Side-chain substitutions in a minibinder against the strand edges of CcmA

Exposed β-strands pose a twofold chemical problem: a partner must satisfy their backbone hydrogen-bonding groups while accommodating a mixture of hydrophobic and charged side chains. The target here is such a site on CcmA, a betaproteobacterial protein involved in cell shape determination. All structures and binding effects are computational predictions, and none comes from experiment.

Target sequence: MPAERLDAINSRIAEDAVFDGSLSTTEPDLGLRIDGTLHGPVYLGMGGTIHIGPKGVVLDTVIEADHILIEGQVRGTVLARQTLELTGTASLLGDVVYGTLLDVHAGAKLRGRIEYRPLVDEPEGA

Starting 65-residue binder: GRRFVFREGDEVLSFESDDIDEMSAEELTAILRFLEDNEIELMMPDEDGEMVELKDYLRELLAAQ

Folding the sequences together gives this model.
């Protein structure tokens, strides 16, 4: 995950926080860092980034953005419309959908269903 | 298009393919080894809609080459 994208993250669920609810926005280029516990769906619009930090926990839900970086734990559905990256501390149990890039570091625990869903079909030549 | 990047220490396994069925035996073997070494289990539907585990699918592709 490019450092510039991570530095642009502008919202955070703090380490000891437990959020039980929905987060949804169509505003472009927003970032959400999750260091606490999330029990509910997240939808970020175009250019959106979700970063689950090493202590972050996402349970029984769906998270959707263009770019998703997982260092912590996710149980549910991860819908990365473009890029999904799991670091060596990550644990993901459930469904994974990615659009352009799946980047997995050794040590990551990844178990469940996977689907490649490209954003745009390439046109036929001539 | 770029579909897969697997990282182990300083080693980066990067594979570019529009379709996993079009990947070389060397690429498929490298992906399979990474998945086995890291105990990754991913289920995907085959062309008949039957759920298969990715490593088993890769092994079938390798056997067909």
């Amino acid at each position: 995950m490019p450092a510039e994208r991570l530095d642009a993250i502008n919202s955070r669920i703090a380490e000891d926080a437990v959020f039980d609810g929905s987060l949804s926005t169509t505003e472009p280029d927003l970032g959400l860092r999750i260091d606490g516990t999330l029990h509910g769906p997240v939808y970020l619009g175009m250019g959106g980034t979700i970063h689950i930090g090493p202590k972050g926990v996402v349970l029984d839900t769906v998270i959707e953005a263009d770019h998703i970086l997982i260092e912590g734990q996710v149980r549910g559905t991860v819908l990365a419309r473009q890029t999904l990256e799991l670091t060596g501390t990550a644990s993901l149990l459930g469904d994974v959908v990615y659009g352009t890039l799946l980047d997995v570091h050794a040590g990551a625990k990844l178990r469940g269903r996977i689907e490649y869903r490209p954003l745009v079909d390439e046109p036929e030549g001539a | 298009g770029r579909r897969f990047v697997f990282r182990e220490g300083d080693e980066v396994l990067s594979f570019e393919s529009d379709d996993i069925d079009e990947m070389s035996a060397e690429e498929l073997t490298a992906i399979l080894r990474f998945l086995e070494d890291n105990e990754i289990e991913l289920m995907m539907p085959d062309e008949d809609g039957e759920m298969v585990e990715l490593k088993d699918y890769l092994r079938e592709l390798l056997a067909a080459q």

The binder's first strand pairs through Arg3, Val5 and Arg7 with the target backbone from Leu102 to Ala106. Its third strand pairs through Glu41 and Met43 with target Leu110, Gly112 and Ile114. Below, residues numbered up to 65 belong to the binder and higher numbers to the target. Each round modifies the parent sequence, meaning the best design so far, and is compared with it.

Round 1 combines I40F and P45D, and the variant ranks lower. Ile40 rests against target Leu110, whereas Pro45 has no consistent partner. The variant cannot be placed reliably on the target. A phenyl ring may be too bulky beside Leu110, although the new charge at position 45 could also contribute.

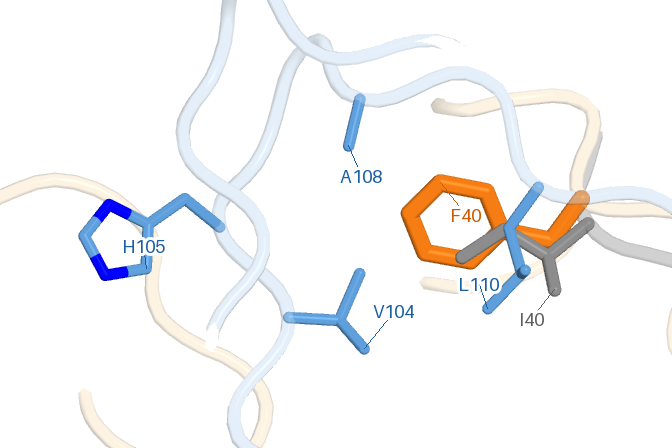
I40F near target Val104, Ala108 and Leu110, with the old side chain gray, the new one orange and target residues blue. Here and below, any dashes link polar atoms that lie close in one sampled model; the text counts only contacts that most of the models share.

In round 2, R7E, F34S, N38Q and L42F together are disfavored by the calculation. In the parent, Arg7 forms a salt bridge with Asp103, Phe34 covers Val104 and Ala106, Asn38 hydrogen-bonds to the Gly107 backbone, and Leu42 contacts Leu110 and Ile114. The variant's binding geometry is uncertain. Repulsion between Glu7 and Asp103 is one plausible cause among several.

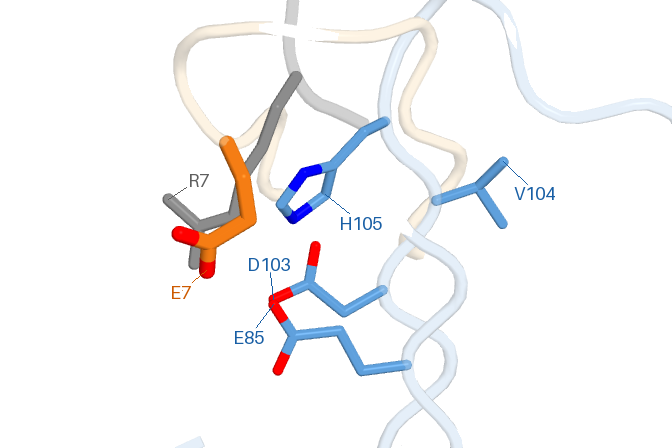
R7E overlaid on the parent pose, with target Asp103, Val104 and His105.

For R7M with N38Y, in round 3, the predicted effect is negative, and no dependable complex emerges. Methionine cannot form an ion pair with Asp103, and tyrosine replaces the compact amide that reaches Gly107. Either loss could matter, and the starting design remains the parent.

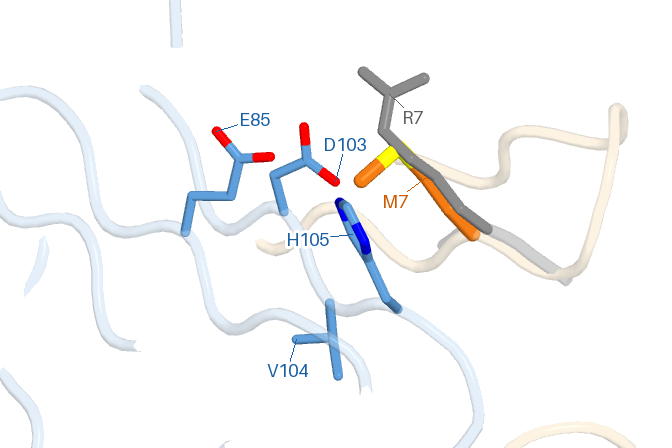
R7M overlaid on the parent pose, beside target Asp103, Val104 and His105.

Round 4 introduces R2G and E41D, which are predicted to boost binding greatly. Arg2 only grazes Thr100, while Gly2 lies loosely near Tyr98, Thr100 and Tyr116. Asp41 keeps the backbone bonds and the contact with Arg111, though the salt bridge is absent in this model. Elsewhere, Phe4 reaches Ile114, and Glu39 gains contact with Lys109 and a backbone bond to Leu110. Removing bulk may let both strands settle more closely. Both substitutions enter the parent sequence.

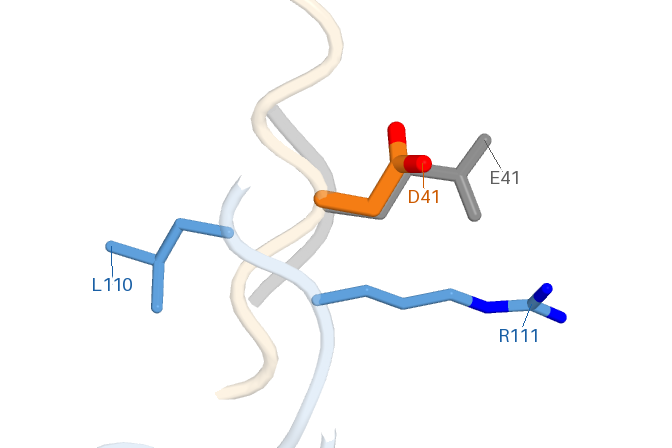
E41D with target Leu110 and Arg111.

F4D and F34Y, in round 5, rank far lower. Phe4 lies against Leu102 and Ile114, but Asp4 leaves this hydrophobic surface and hydrogen-bonds to Tyr98. Tyr34 retains only marginal contact around Val104 and Ala106, and Asn38 loses its hold on Ala106 and Gly107. New hydrogen bonds from Gly2 to Tyr116 and from Ser17 to Tyr98 apparently do not compensate for the lost packing.

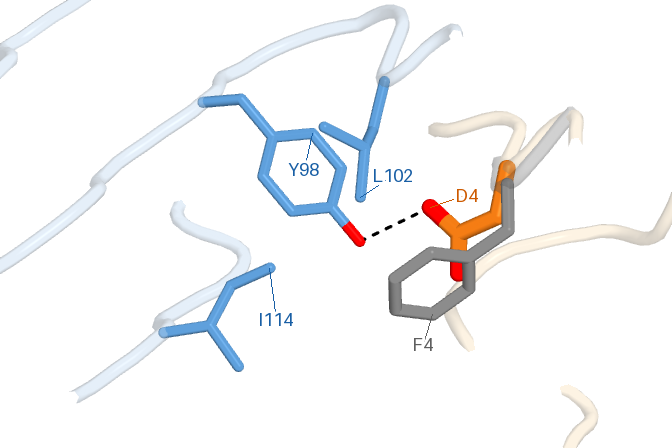
F4D among target Tyr98, Leu102 and Ile114.

The calculation strongly disfavors round 6, comprising G1E, V5N, N38M and D41Y. Glu1 stays peripheral, and Asn5 and Tyr41 preserve their predecessors' contacts. Met38 still touches Ala106 but lacks the hydrogen bond to Gly107, and Phe34 withdraws from Ala106. Disruption at this target loop is a possible cause, as is removal of the negative charge beside Arg111.

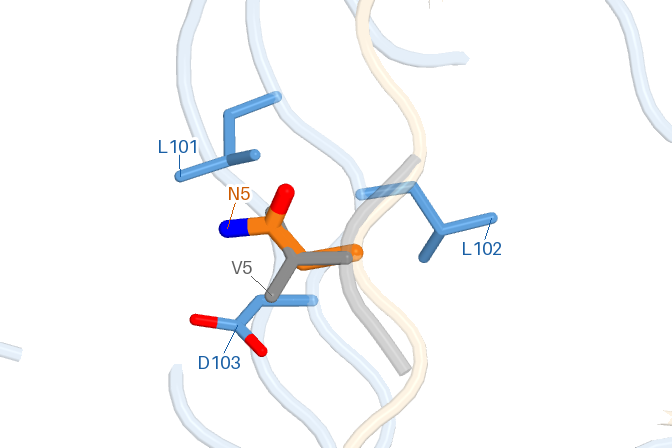
V5N opposite target Leu101, Leu102 and Asp103.

Round 7 pairs I40N with L42M and is predicted to diminish binding sharply. Ile40 and Leu42 both meet Leu110, and Leu42 also reaches Ile114. The variant has no well-defined placement. A polar amide and a more flexible chain are probably poor replacements for branched hydrocarbons on this nonpolar surface.

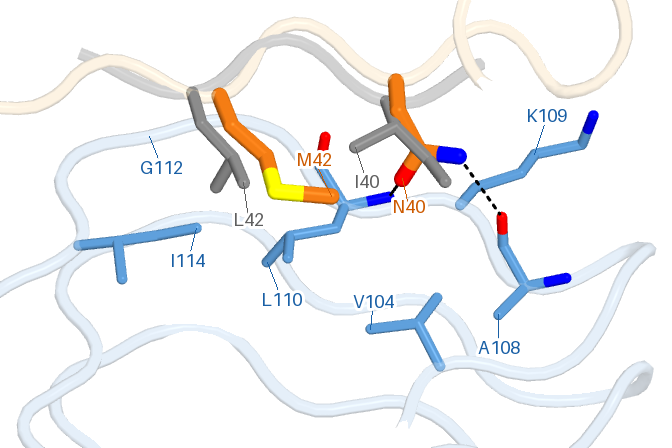
I40N and L42M near target Val104, Leu110, Gly112 and Ile114.

In round 8, G2R, E39N, D41Y and E47P are predicted to be highly deleterious, and the complex is not modelled with confidence. The set restores bulk at position 2 and removes the acids beside Lys109 and Arg111, plausibly weakening electrostatic attraction. Glu47 has no steady target contact, but proline there could affect the fold.

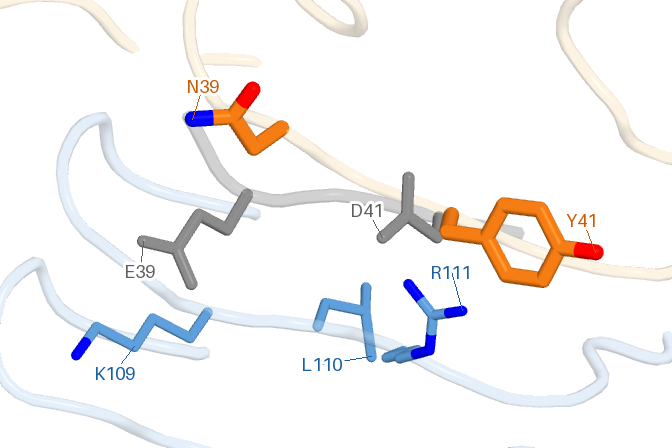
D41Y and E39N alongside target Lys109, Leu110 and Arg111.

With R3Y and E8H, round 9 ranks lower. Tyr3 keeps the backbone bonds to Thr100 and Leu102 and the contact with Leu101, while His8 touches Ala106 as Glu8 does. Phe4 even gains contact with Tyr98, so the contacts do not explain the decline.

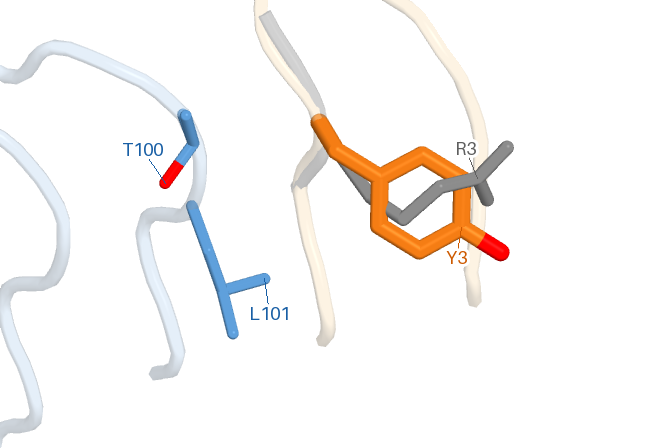
R3Y next to target Thr100 and Leu101.

The substitutions of round 10, V5M and R7K, are predicted to be neutral, leaving the parent unchanged. Met5 reproduces the contacts with Leu101 and Asp103, Lys7 maintains the salt bridge to Asp103, and the backbone pairing persists. Either basic residue appears adequate at position 7.

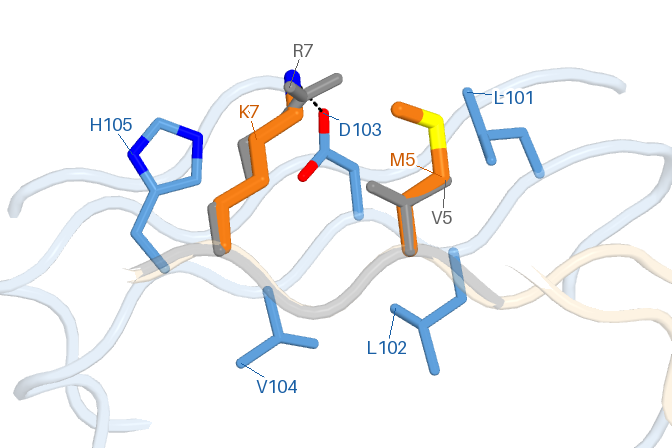
V5M and R7K along target Leu101, Asp103 and His105.

Round 11 brings F4I, S17E, D21P and L54F, and the predicted effect is positive. Ile4 retains Leu102 but gives up Ile114, and its β-branched shape generally suits a strand. In the first helix, Glu17 hydrogen-bonds to Tyr98, where the shorter Ser17 has no steady contact. Positions 21 and 54 do not engage the target before or after, so any contribution is presumably indirect. All four are carried forward, with their individual effects unresolved.

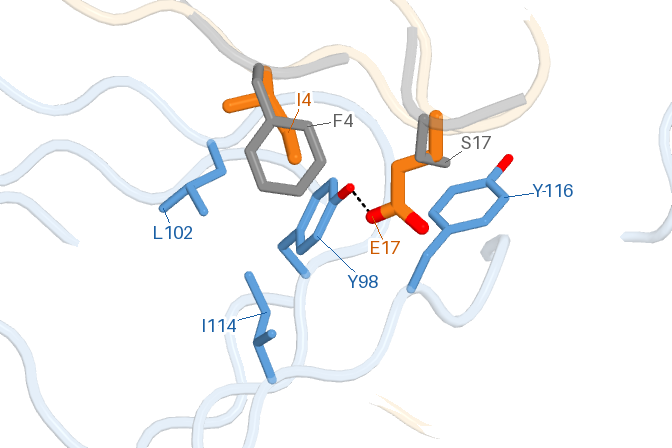
F4I and S17E with target Tyr98, Leu102, Ile114 and Tyr116.

R3K and V5S leave the ranking essentially unchanged in round 12 and are not retained. Lys3 behaves like Arg3. Ser5 loses Leu101 but keeps Asp103 and its backbone bonds, while Gly2 gains a hydrogen bond to Tyr116 and Ile4 reaches Tyr98. Position 5 seems to contribute largely through its main chain.

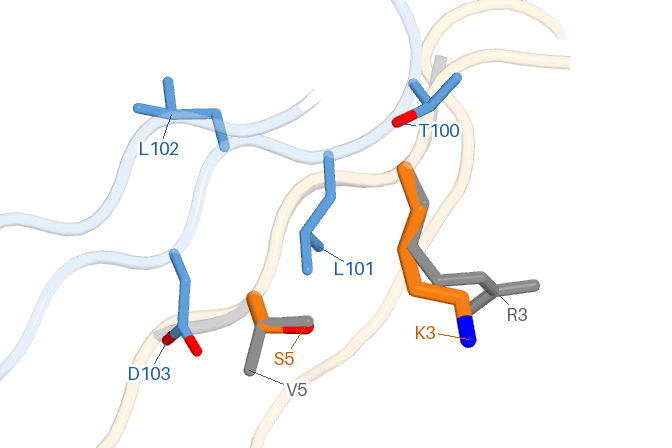
V5S and R3K across from target Thr100, Leu101, Leu102 and Asp103.

In round 13, V5I with E8D has no appreciable predicted effect, and the parent stands. Both conservative replacements keep their contacts, Ile5 with the stretch from Leu101 to Val104 and Asp8 with Ala106. Met44 loses contact with Ile114 without an evident net penalty.

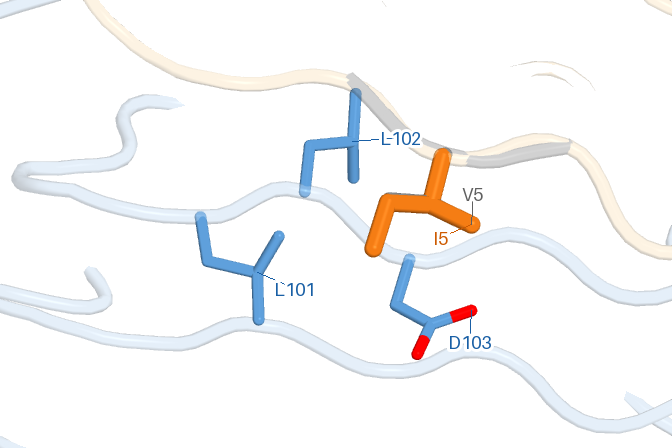
V5I beside target Leu101, Leu102 and Asp103.

F34A and M51H, the round 14 pair, are disfavored. His51 contacts Arg113 as Met51 does, but Ala34 no longer reaches Ala106, and Glu8 and Asn38 also lose their contact with that residue. The phenyl ring may organize this cluster, although the histidine cannot be excluded as a cause.

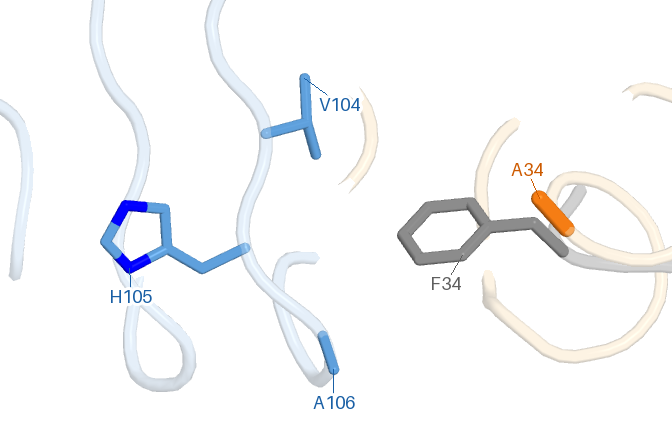
F34A near target Val104, His105 and Ala106.

Round 15 tests G2I with E39N, and the predicted effect is strongly negative. Ile2 presses against Tyr98 and Tyr116, which glycine only brushes, while Ile4 loses Leu102. Asn39 gives up the Lys109 contact and the backbone bond to Leu110. Added bulk may displace the first strand while the third loses an anchor.

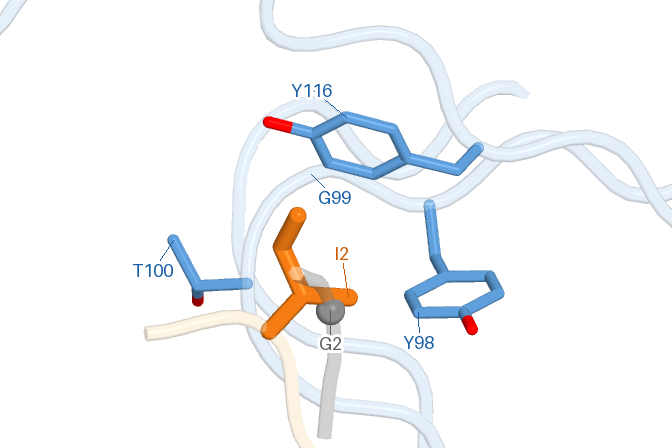
G2I among target Tyr98, Thr100 and Tyr116.

The round 16 variant, G2Y with F6Q, ranks much lower and yields no trustworthy binding geometry. It puts a large ring where glycine lies near Tyr98 and Tyr116, and a polar amide where Phe6 covers Val104. Crowding and loss of hydrophobic contact are both reasonable explanations.

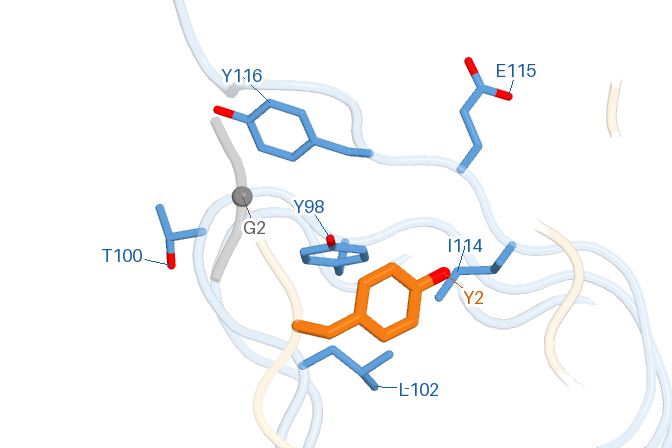
G2Y overlaid on the parent pose, with target Tyr98, Thr100 and Tyr116.

In round 17, G2A and E17L are predicted to diminish binding. Ala2 makes firmer contact with Tyr98, Thr100 and Tyr116, and Ile4 also reaches Tyr98, but Leu17 merely skims that tyrosine and cannot hydrogen-bond to it. The cost may lie in the missing bond or in reduced backbone freedom at position 2.

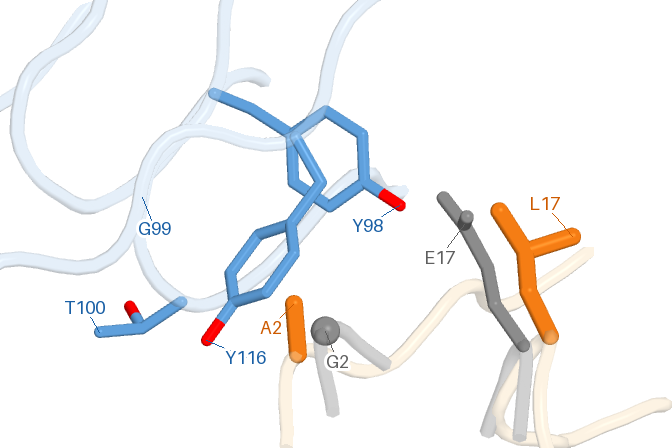
G2A and E17L with target Tyr98, Thr100 and Tyr116.

Round 18 combines G1S and M44I, which are predicted to be beneficial and are retained. Ser1, like glycine, only grazes Tyr116, and a faint contact with Glu122 disappears. Ile44 meets Ile114 as Met44 does. The contacts barely distinguish the designs, though the more rigid, β-branched isoleucine may steady the third strand.

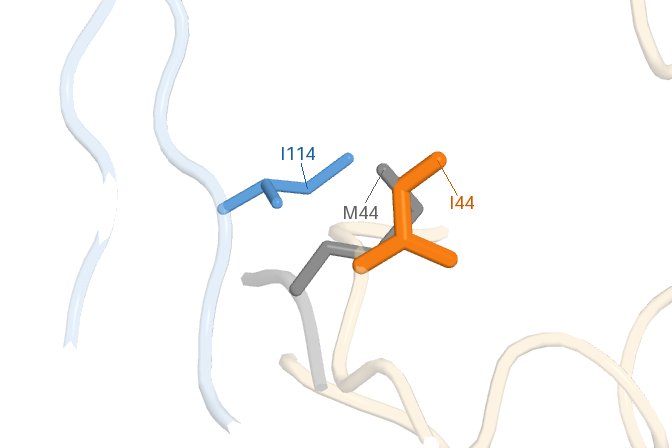
M44I against target Ile114.

The round 18 design is the best overall, carrying G1S, R2G, F4I, S17E, D21P, E41D, M44I and L54F. It ranks far higher than the start, and its interface is predicted with confidence, including a salt bridge from Asp41 to Arg111.

Final sequence: SGRIVFREGDEVLSFEEDDIPEMSAEELTAILRFLEDNEIDLMIPDEDGEMVEFKDYLRELLAAQ

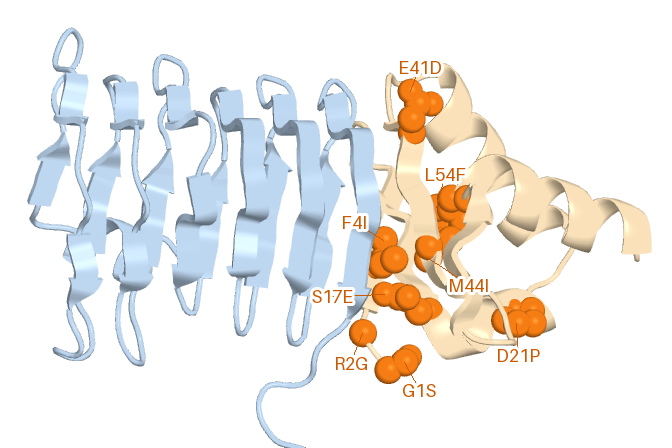
The final complex, with the target pale blue, the binder pale orange and side chains that differ from the start as orange spheres.

The predictions favor a binder that pairs with both target strands, using positions 3, 5 and 7 along Thr100 to Ala106 and positions 39, 41 and 43 along Leu110 to Ile114. They favor hydrophobic support from Ile4 at Leu102, Phe6 at Val104, Phe34 at Ala106, and branched aliphatic residues at 40, 42 and 44 over Leu110 and Ile114. The preferred polar groups are arginine or lysine at 7 for Asp103, acids at 39 and 41 beside Lys109 and Arg111, Asn38 for the Gly107 backbone, and Glu17 for Tyr98. Glycine is preferred at position 2, whereas position 5 accepts valine, methionine, isoleucine or serine.

Because every round changes several residues, these preferences are inferences from combinations. On that evidence, the calculations argue against adding a side chain at position 2, placing polar groups on the hydrophobic patches, replacing Phe34 or Asn38, and removing the charges that complement the target's own.